A binder for this site on the DUF982 domain-containing protein from Cereibacter changlensis has to meet several kinds of chemistry at once. Near the target's N terminus, a stretch rich in glycine and serine offers backbone groups alongside valines and a tryptophan. Further on, nonpolar strand residues lie among acidic side chains.

Target sequence: MAESSVGGSMVWSRLDWHTPVFLNLPGAADPEPILAVDEASEFLANRWPAEKTAVYWEAANLCRRCIHGQVGPLEARDALVAAAEEAGIHMAA

The starting design is a helical minibinder of 94 residues: SAEERQLARDKKLLRELRSFVKEAKDRLRTKKATIKRLRKMKSPRAKRKAKKLKRKYKTQKSLVIKMIRRVLRRVKDPKIRKEIRKLLKEVKAL

This is the structural model for those sequences.
Amino acid sequence: MAESSVGGSMVWSRLDWHTPVFLNLPGAADPEPILAVDEASEFLANRWPAEKTAVYWEAANLCRRCIHGQVGPLEARDALVAAAEEAGIHMAA
Amino acid sequence: SAEERQLARDKKLLRELRSFVKEAKDRLRTKKATIKRLRKMKSPRAKRKAKKLKRKYKTQKSLVIKMIRRVLRRVKDPKIRKEIRKLLKEVKAL
């Protein structure tokens, strides 16, 4: 989010993604929408339906680091997508 | 001159506002499309998320409009004010 005199940070959270990630969960009638890094972190920790591989742990790590301001939200999003693709649960846009 | 400095400030505000509004329109359009997609889903969870996201959309749109109006009050140059009013109309139409 760009710093400016018009105060864009008052409107958007840094953790919110422009484009959601939709995940196809086993047994679910509809895809699970993930809209922000904090939602992704909760999902990875509590609702991940597959094996926790190295790609999974990288996604979990990057989401936690993003929440702490150490990496950008797009990097965390890409890591979730990579883990979801490996697990076969990513719904392409 | 004072007139030249004021015009420069107005031009800077317009550039910043255009960048802000471009991002805002993109985010609001995507949110609106996401709400539409969620409403087509059958699950109660998706419908609850659609409702929450719609409230967030309305709040964020209102804040963007408020910000554009704030900038408009600070700008003196009539041609730049006209450009800002165009941006305001574009956001209101979302």

Its first two helices and the loop between them form the interface. Each mutant is compared with the parent sequence, meaning the best design up to that point. Residues belong to the binder unless marked as the target's. All structures and outcomes here come from computation, and none from experiment.

## Mutant 1: R37S and K42S

R37 in helix 1 rests on target F22, and K42 in the loop makes a backbone hydrogen bond to target D30. Swapping both for serine is predicted to be inconsequential for binding, and the parent sequence stays. Neither serine holds a steady contact. Elsewhere, T30 meets target P20 and R74 bonds to the backbone of target S5, which may offset the losses.

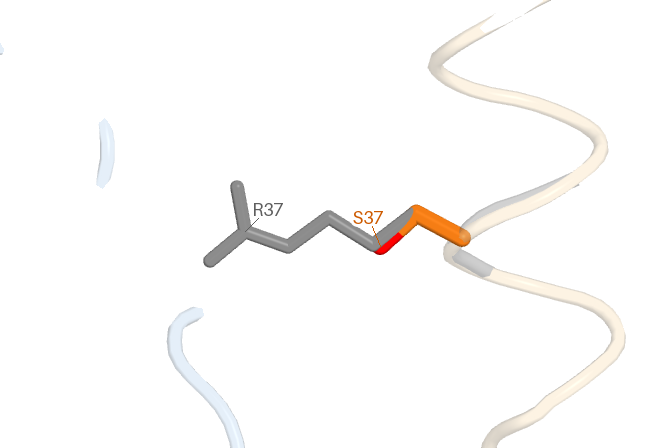
R37S, with the old binder laid onto the new pose, the old side chain gray and the new one orange; target residues, blue in these close-ups, are too distant to appear here. The close-ups each come from a single predicted structure, whose polar contacts are dashed; a bond that most other predictions lack is treated as absent in the text.

## Mutant 2: L13V and E23F

In helix 1, L13 grazes target S5 and E23 grazes target W12. With L13V and E23F, the modelled complex seems just as tightly bound, and neither swap is kept. V13 remains peripheral, while F23 lies against target W12. V64 loses its contact with that tryptophan, so one nonpolar contact may simply be replacing another.

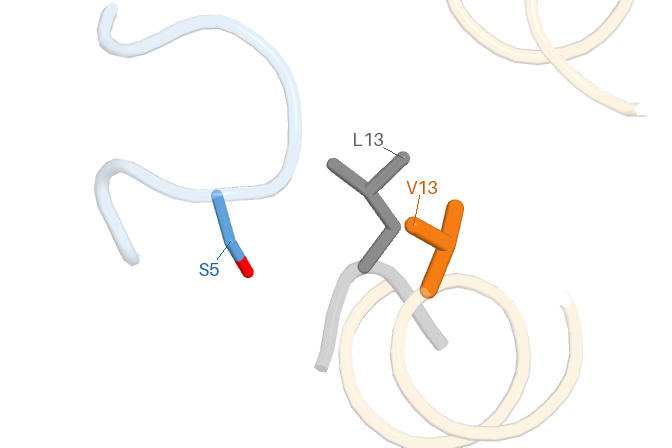
L13V beside target S5.

## Mutant 3: L63Q

L63 in helix 2 sits against target V11. Introduced into the parent sequence, L63Q produces a predicted gain in binding and is carried forward. Glutamine touches the same valine, so the contacts do not explain the gain. Possibly a polar tip is more comfortable here while the methylene groups preserve the packing.

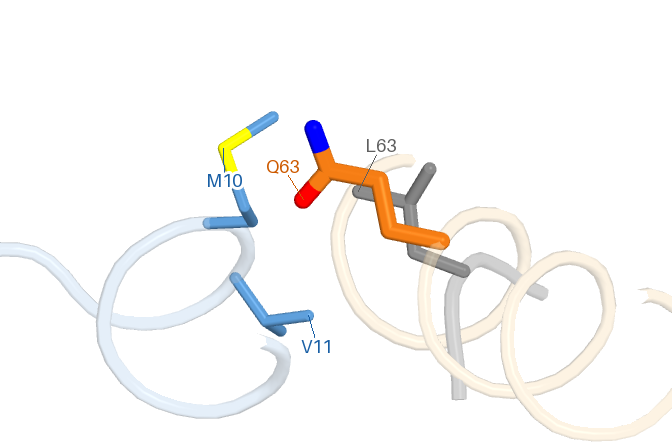
L63Q with target M10 and V11.

## Mutant 4: I84V

I84 lies in helix 3 and has no lasting contact with the target. The I84V swap is expected to leave the binder just as able to bind, and is not adopted. Valine, one carbon smaller, also stays clear of the interface.

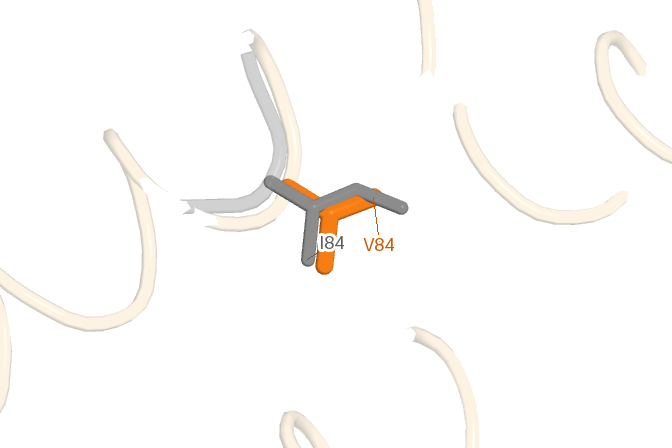
I84V, with no target residue near enough to draw.

## Mutant 5: F20Y

F20 in helix 1 covers target G8 and V11. Adding a hydroxyl with F20Y yields a looser binder in the prediction, so phenylalanine stays. Tyrosine still reaches target V11 but touches target V6 in place of G8. The hydroxyl may be costly to bury without a hydrogen-bond partner, a cost that new packing by E16, V64 and M67 apparently does not repay.

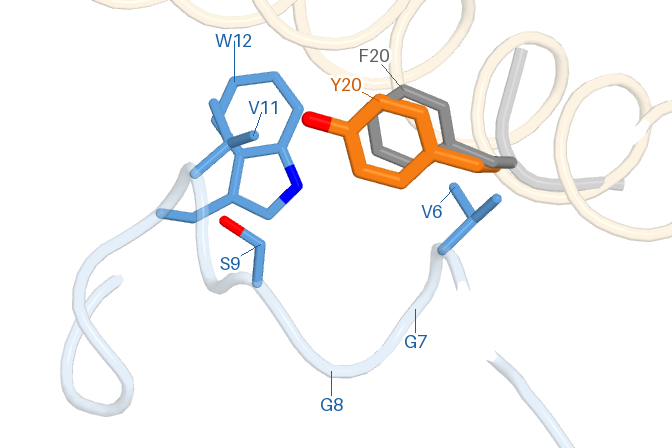
F20Y among target V6, G7, G8, S9, V11 and W12.

## Mutant 6: M67N

M67 in helix 2 lies against target G7. Placed in the parent sequence, M67N is computed to be favorable to binding, and it joins L63Q. Asparagine hydrogen-bonds to the backbone of target V6 and G7. Glycine leaves the main chain accessible, which probably suits a short amide better than a nonpolar methionine. Further away, R37 gains a bond to the backbone of target A93, while S43 loses its backbone bond to target D30 and K49 its salt bridge to target E32.

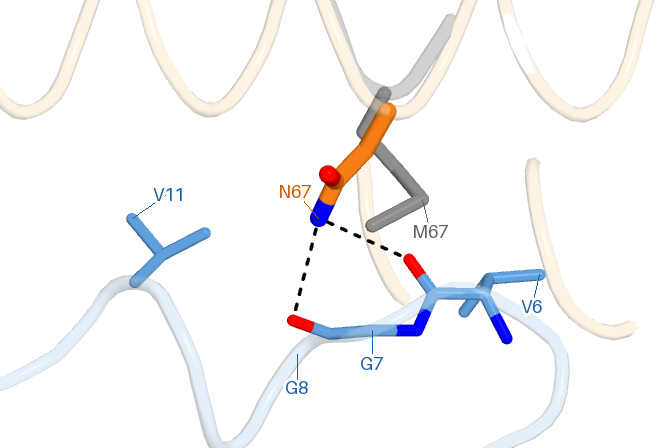
M67N with target V6, G7, G8 and V11.

## Mutant 7: L53V

L53 in helix 2 packs against target L35. The predicted effect of L53V on affinity is strongly detrimental, and leucine is retained. Valine hardly reaches that partner, and contacts shift elsewhere, including the loss of V64 against target W12. The likely cause is a side chain too short to close this hydrophobic contact, perhaps compounded by valine's lower preference for helices.

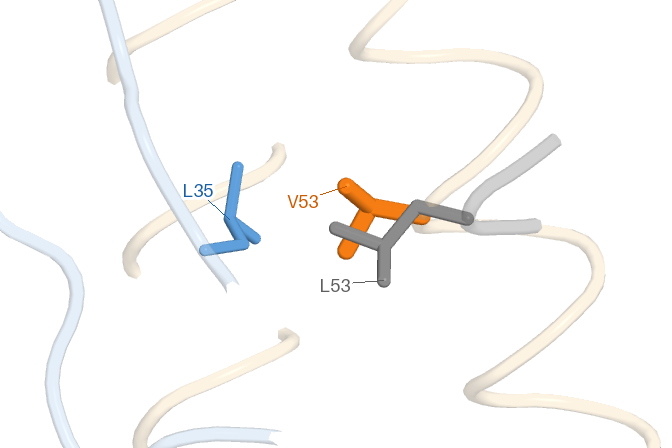
L53V opposite target L35.

## Mutant 8: R27K

R27 in helix 1 lies across target W12 and H18. With R27K, the complex seems more loosely bound in the model, and the swap is dropped. Lysine keeps the charge and touches both rings, so these features alone appear insufficient. Arginine's flat guanidinium group may fit aromatic surfaces better than lysine's compact ammonium group.

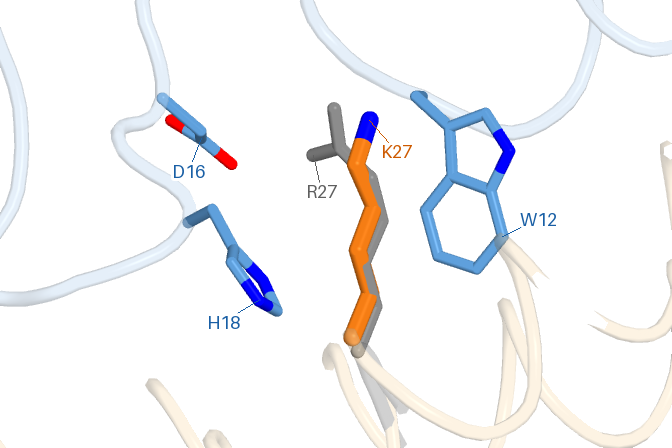
R27K with target W12, D16 and H18.

## Mutant 9: K31M and Q60N

K31 in helix 1 has no steady partner, while Q60 in helix 2 touches target V11 and W12. Together, K31M and Q60N produce a computed gain in binding, and both enter the parent sequence.

N60 keeps the same partners with a shorter side chain, and M31 just brushes target W12. L28 now packs against that tryptophan as A24 leaves it, and R27 adds a hydrogen bond to the backbone of target D16. A better fit around the tryptophan is a plausible reason, though neither swap can be credited alone.

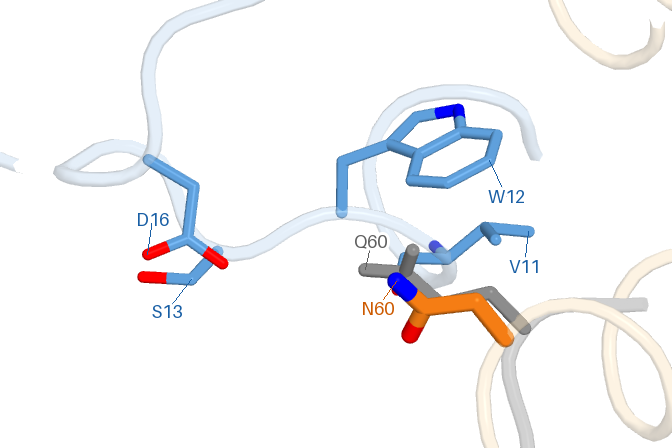
Q60N with target V11, W12, S13 and D16.

## Mutant 10: R27K and N67E

R27 now touches target W12 and H18 and bonds to the backbone of target D16, while N67 bonds to the backbone of target V6 and G7. The mutant carrying R27K and N67E is predicted to be less able to bind, and is set aside. Lysine keeps the ring contacts but loses the backbone bond. Glutamate touches both of asparagine's partners but bonds only to target G7. The missing hydrogen bonds may matter, but R27K is already unfavorable alone, so the effect of N67E is unresolved.

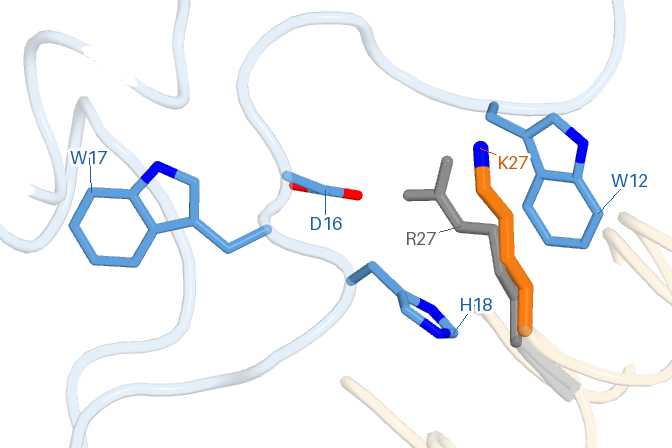
R27K with target W12, D16, W17 and H18.

## Mutant 11: M41V and K49M

M41 in the loop nestles against target F22, D30 and P31. K49 in helix 2 bonds to the backbone of target P33 and forms a salt bridge with target E39, close to the like charge of target R47. Applying M41V and K49M yields a far looser predicted binder, and the parent sequence stands.

The mutant cannot be placed reliably on the target, so its contacts are unknown. Valine has less reach than methionine, and methionine lacks lysine's charge and hydrogen-bond donors. Either change, or both, could undermine this end of the interface.

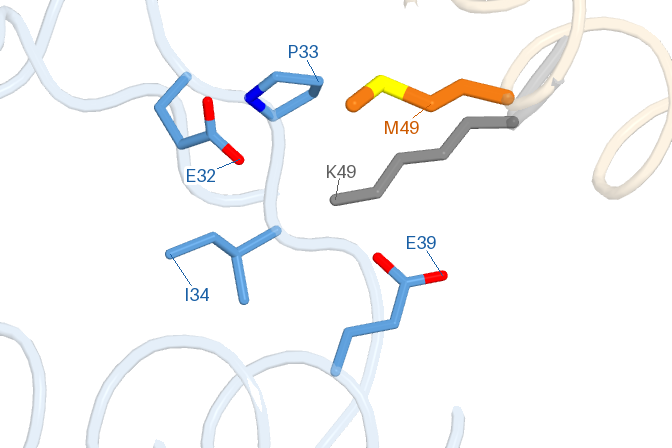
K49M, with the mutant laid onto the earlier design's pose, beside target E32, P33, I34 and E39.

## Mutant 12: S19A

S19 in helix 1 makes no persistent contact with the target. In the model, S19A seems inconsequential for binding, and serine stays. Alanine finds no partner either, and its greater preference for helices brings no evident benefit.

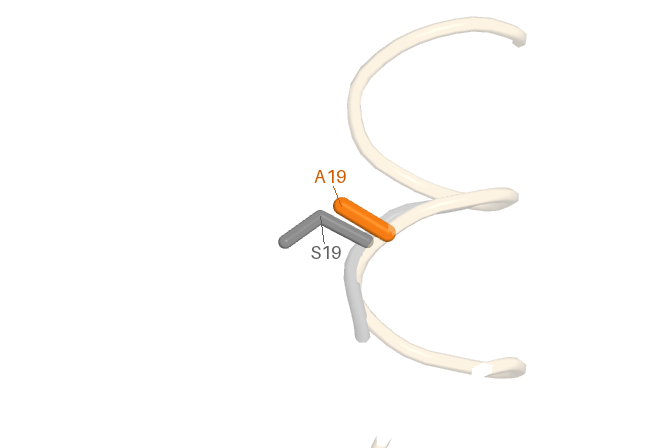
S19A, with no target residue within drawing range.

## Mutant 13: V64Y

V64 in helix 2 rests on target V11. The expected effect of V64Y on affinity is severely detrimental, and the swap is rejected. Tyrosine contacts target M10 instead. F20 comes off target V11, L28 comes off target W12, and R27 loses its bond to target D16. The large ring probably cannot fit where valine does and disturbs the neighboring contacts of helix 1.

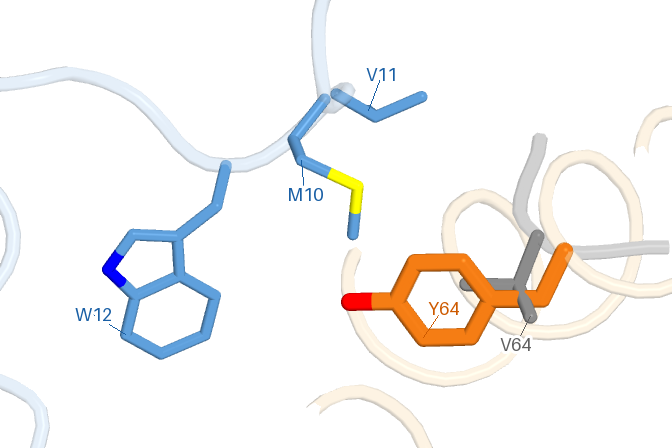
V64Y with target M10, V11 and W12.

## Mutant 14: P44K

P44, at the start of helix 2, has no regular partner on the target. P44K produces no net change in predicted binding and is not carried forward. The lysine does not engage the target, and R45 loses a salt bridge to target E42. Extra positive charge without a partner appears to offer little here.

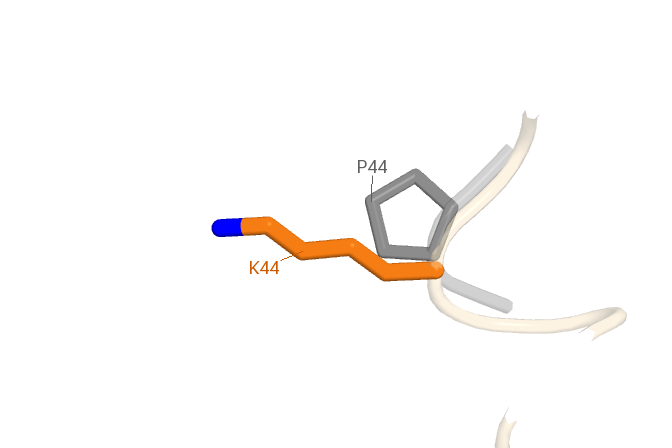
P44K, with no target residue close enough to show.

## Mutant 15: E16N and L28V

In helix 1, E16 hydrogen-bonds to target S5 and L28 leans on target W12. The combination of E16N and L28V is expected to leave the binder less able to bind, so neither is kept. N16 only skims target V6, and V28 has no steady contact, although A24 returns to the tryptophan. N67 also loses its backbone bonds to the target. Both new side chains may be too short, but their effects cannot be separated.

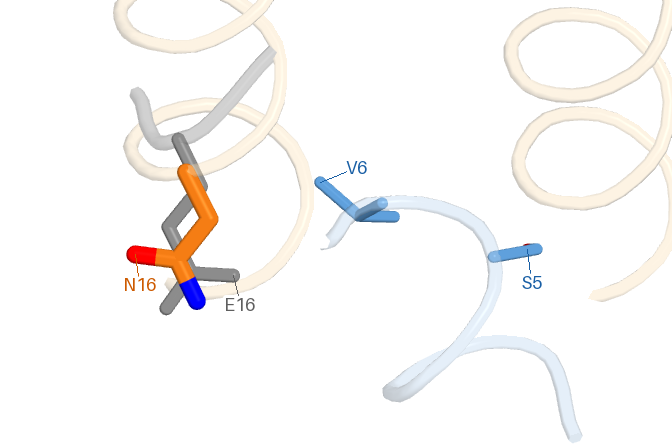
E16N beside target S5 and V6.

## Mutant 16: Y57F

Y57 in helix 2 does not consistently touch the target. Y57F yields a binder computed to be about equivalent to the parent sequence, which is retained. Phenylalanine makes no steady contact either, suggesting that the hydroxyl plays little part in binding.

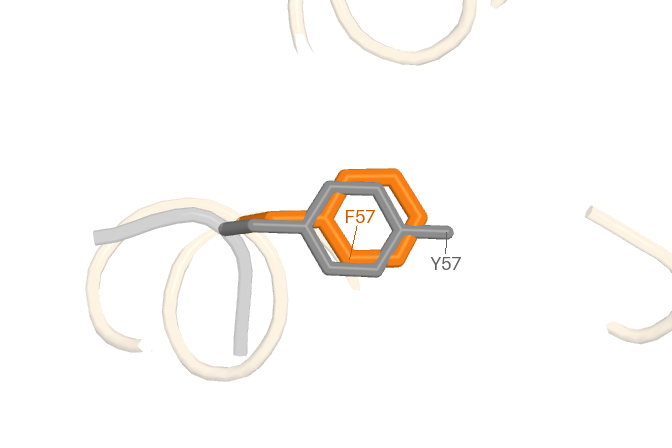
Y57F, with no target residue near enough to appear.

## Mutant 17: R27Q

R27Q removes the charge from the residue that spans target W12 and H18 and bonds to the backbone of target D16. In the prediction, the swap is highly unfavorable to binding, and arginine stays. Glutamine touches both rings and even hydrogen-bonds to target H18, but the backbone bond disappears and F20 leaves target G8 and V11. Since lysine costs less in an earlier parent sequence, both positive charge and arginine's shape probably contribute.

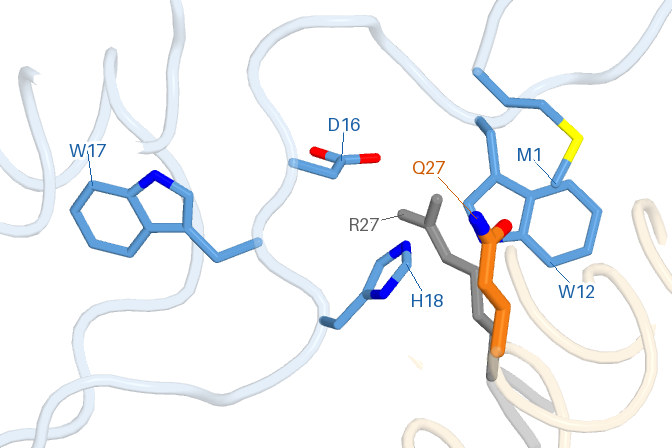
R27Q with target M1, W12, D16, W17 and H18.

## Mutant 18: R27E and R45S

R27E reverses the charge next to target W12, D16 and H18. R45S removes a helix 2 arginine that forms a salt bridge with target E42 and lies against target R47. With both swaps, the modelled complex seems much more loosely bound, and neither is adopted.

E27 keeps the ring contacts and bonds to target H18 in place of D16, while S45 bonds to target E32. The binder shifts, losing the packing of F20 on target G8, K49 on target P33 and L53 on target L35. Repulsion between E27 and target D16 would fit the other results at this position, though R45S may share the blame.

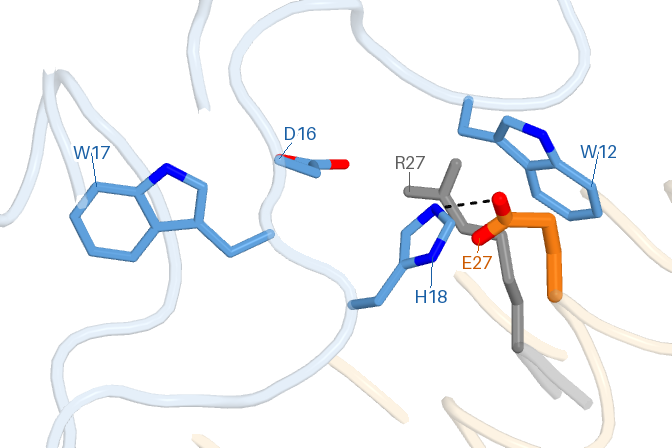
R27E with target W12, D16, W17 and H18.

## The resulting design and what the target favors

The best design is mutant 9, which carries K31M, Q60N, L63Q and M67N and is predicted to bind far better than the starting design, with a confidently modelled interface.

Final sequence: SAEERQLARDKKLLRELRSFVKEAKDRLRTMKATIKRLRKMKSPRAKRKAKKLKRKYKTNKSQVIKNIRRVLRRVKDPKIRKEIRKLLKEVKAL

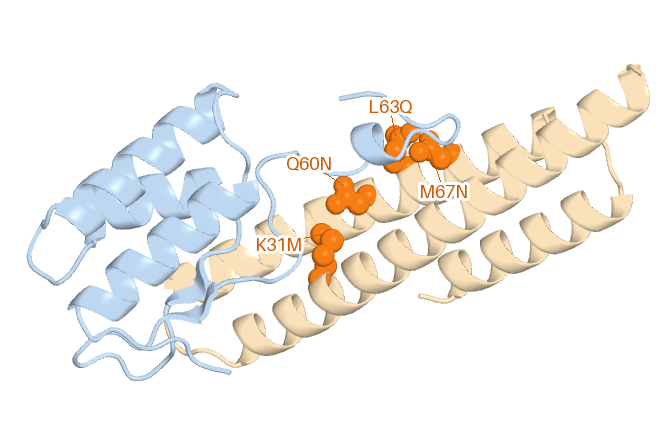
The whole final complex, with the target pale blue, the binder pale orange and the side chains that differ from the start as orange spheres.

Along the target's N-terminal stretch, the predictions favor amides beside closely fitted nonpolar groups. Asparagine at 67 bonds to the backbone of target V6 and G7, and glutamine is preferred to leucine at 63. F20 and V64 pack against target V11, and tyrosine is disfavored at both positions, especially 64. At target W12 and H18, arginine is the preferred residue at 27, ahead of lysine and well ahead of glutamine. M31 and N60 are supported only as a pair, as is keeping E16 and L28.

Along the target's strands and acidic surface, the predictions favor the full reach of leucine at 53 against target L35. They also favor keeping the long nonpolar M41 together with the positive K49, which pairs with target E39. Swaps at 19, 44, 57 and 84, which lack steady contacts, make little predicted difference. The changes to avoid, on the computed evidence, are shortening L53, putting a bulky ring at 64, giving up M41 and K49 together, and removing the positive charge at 27.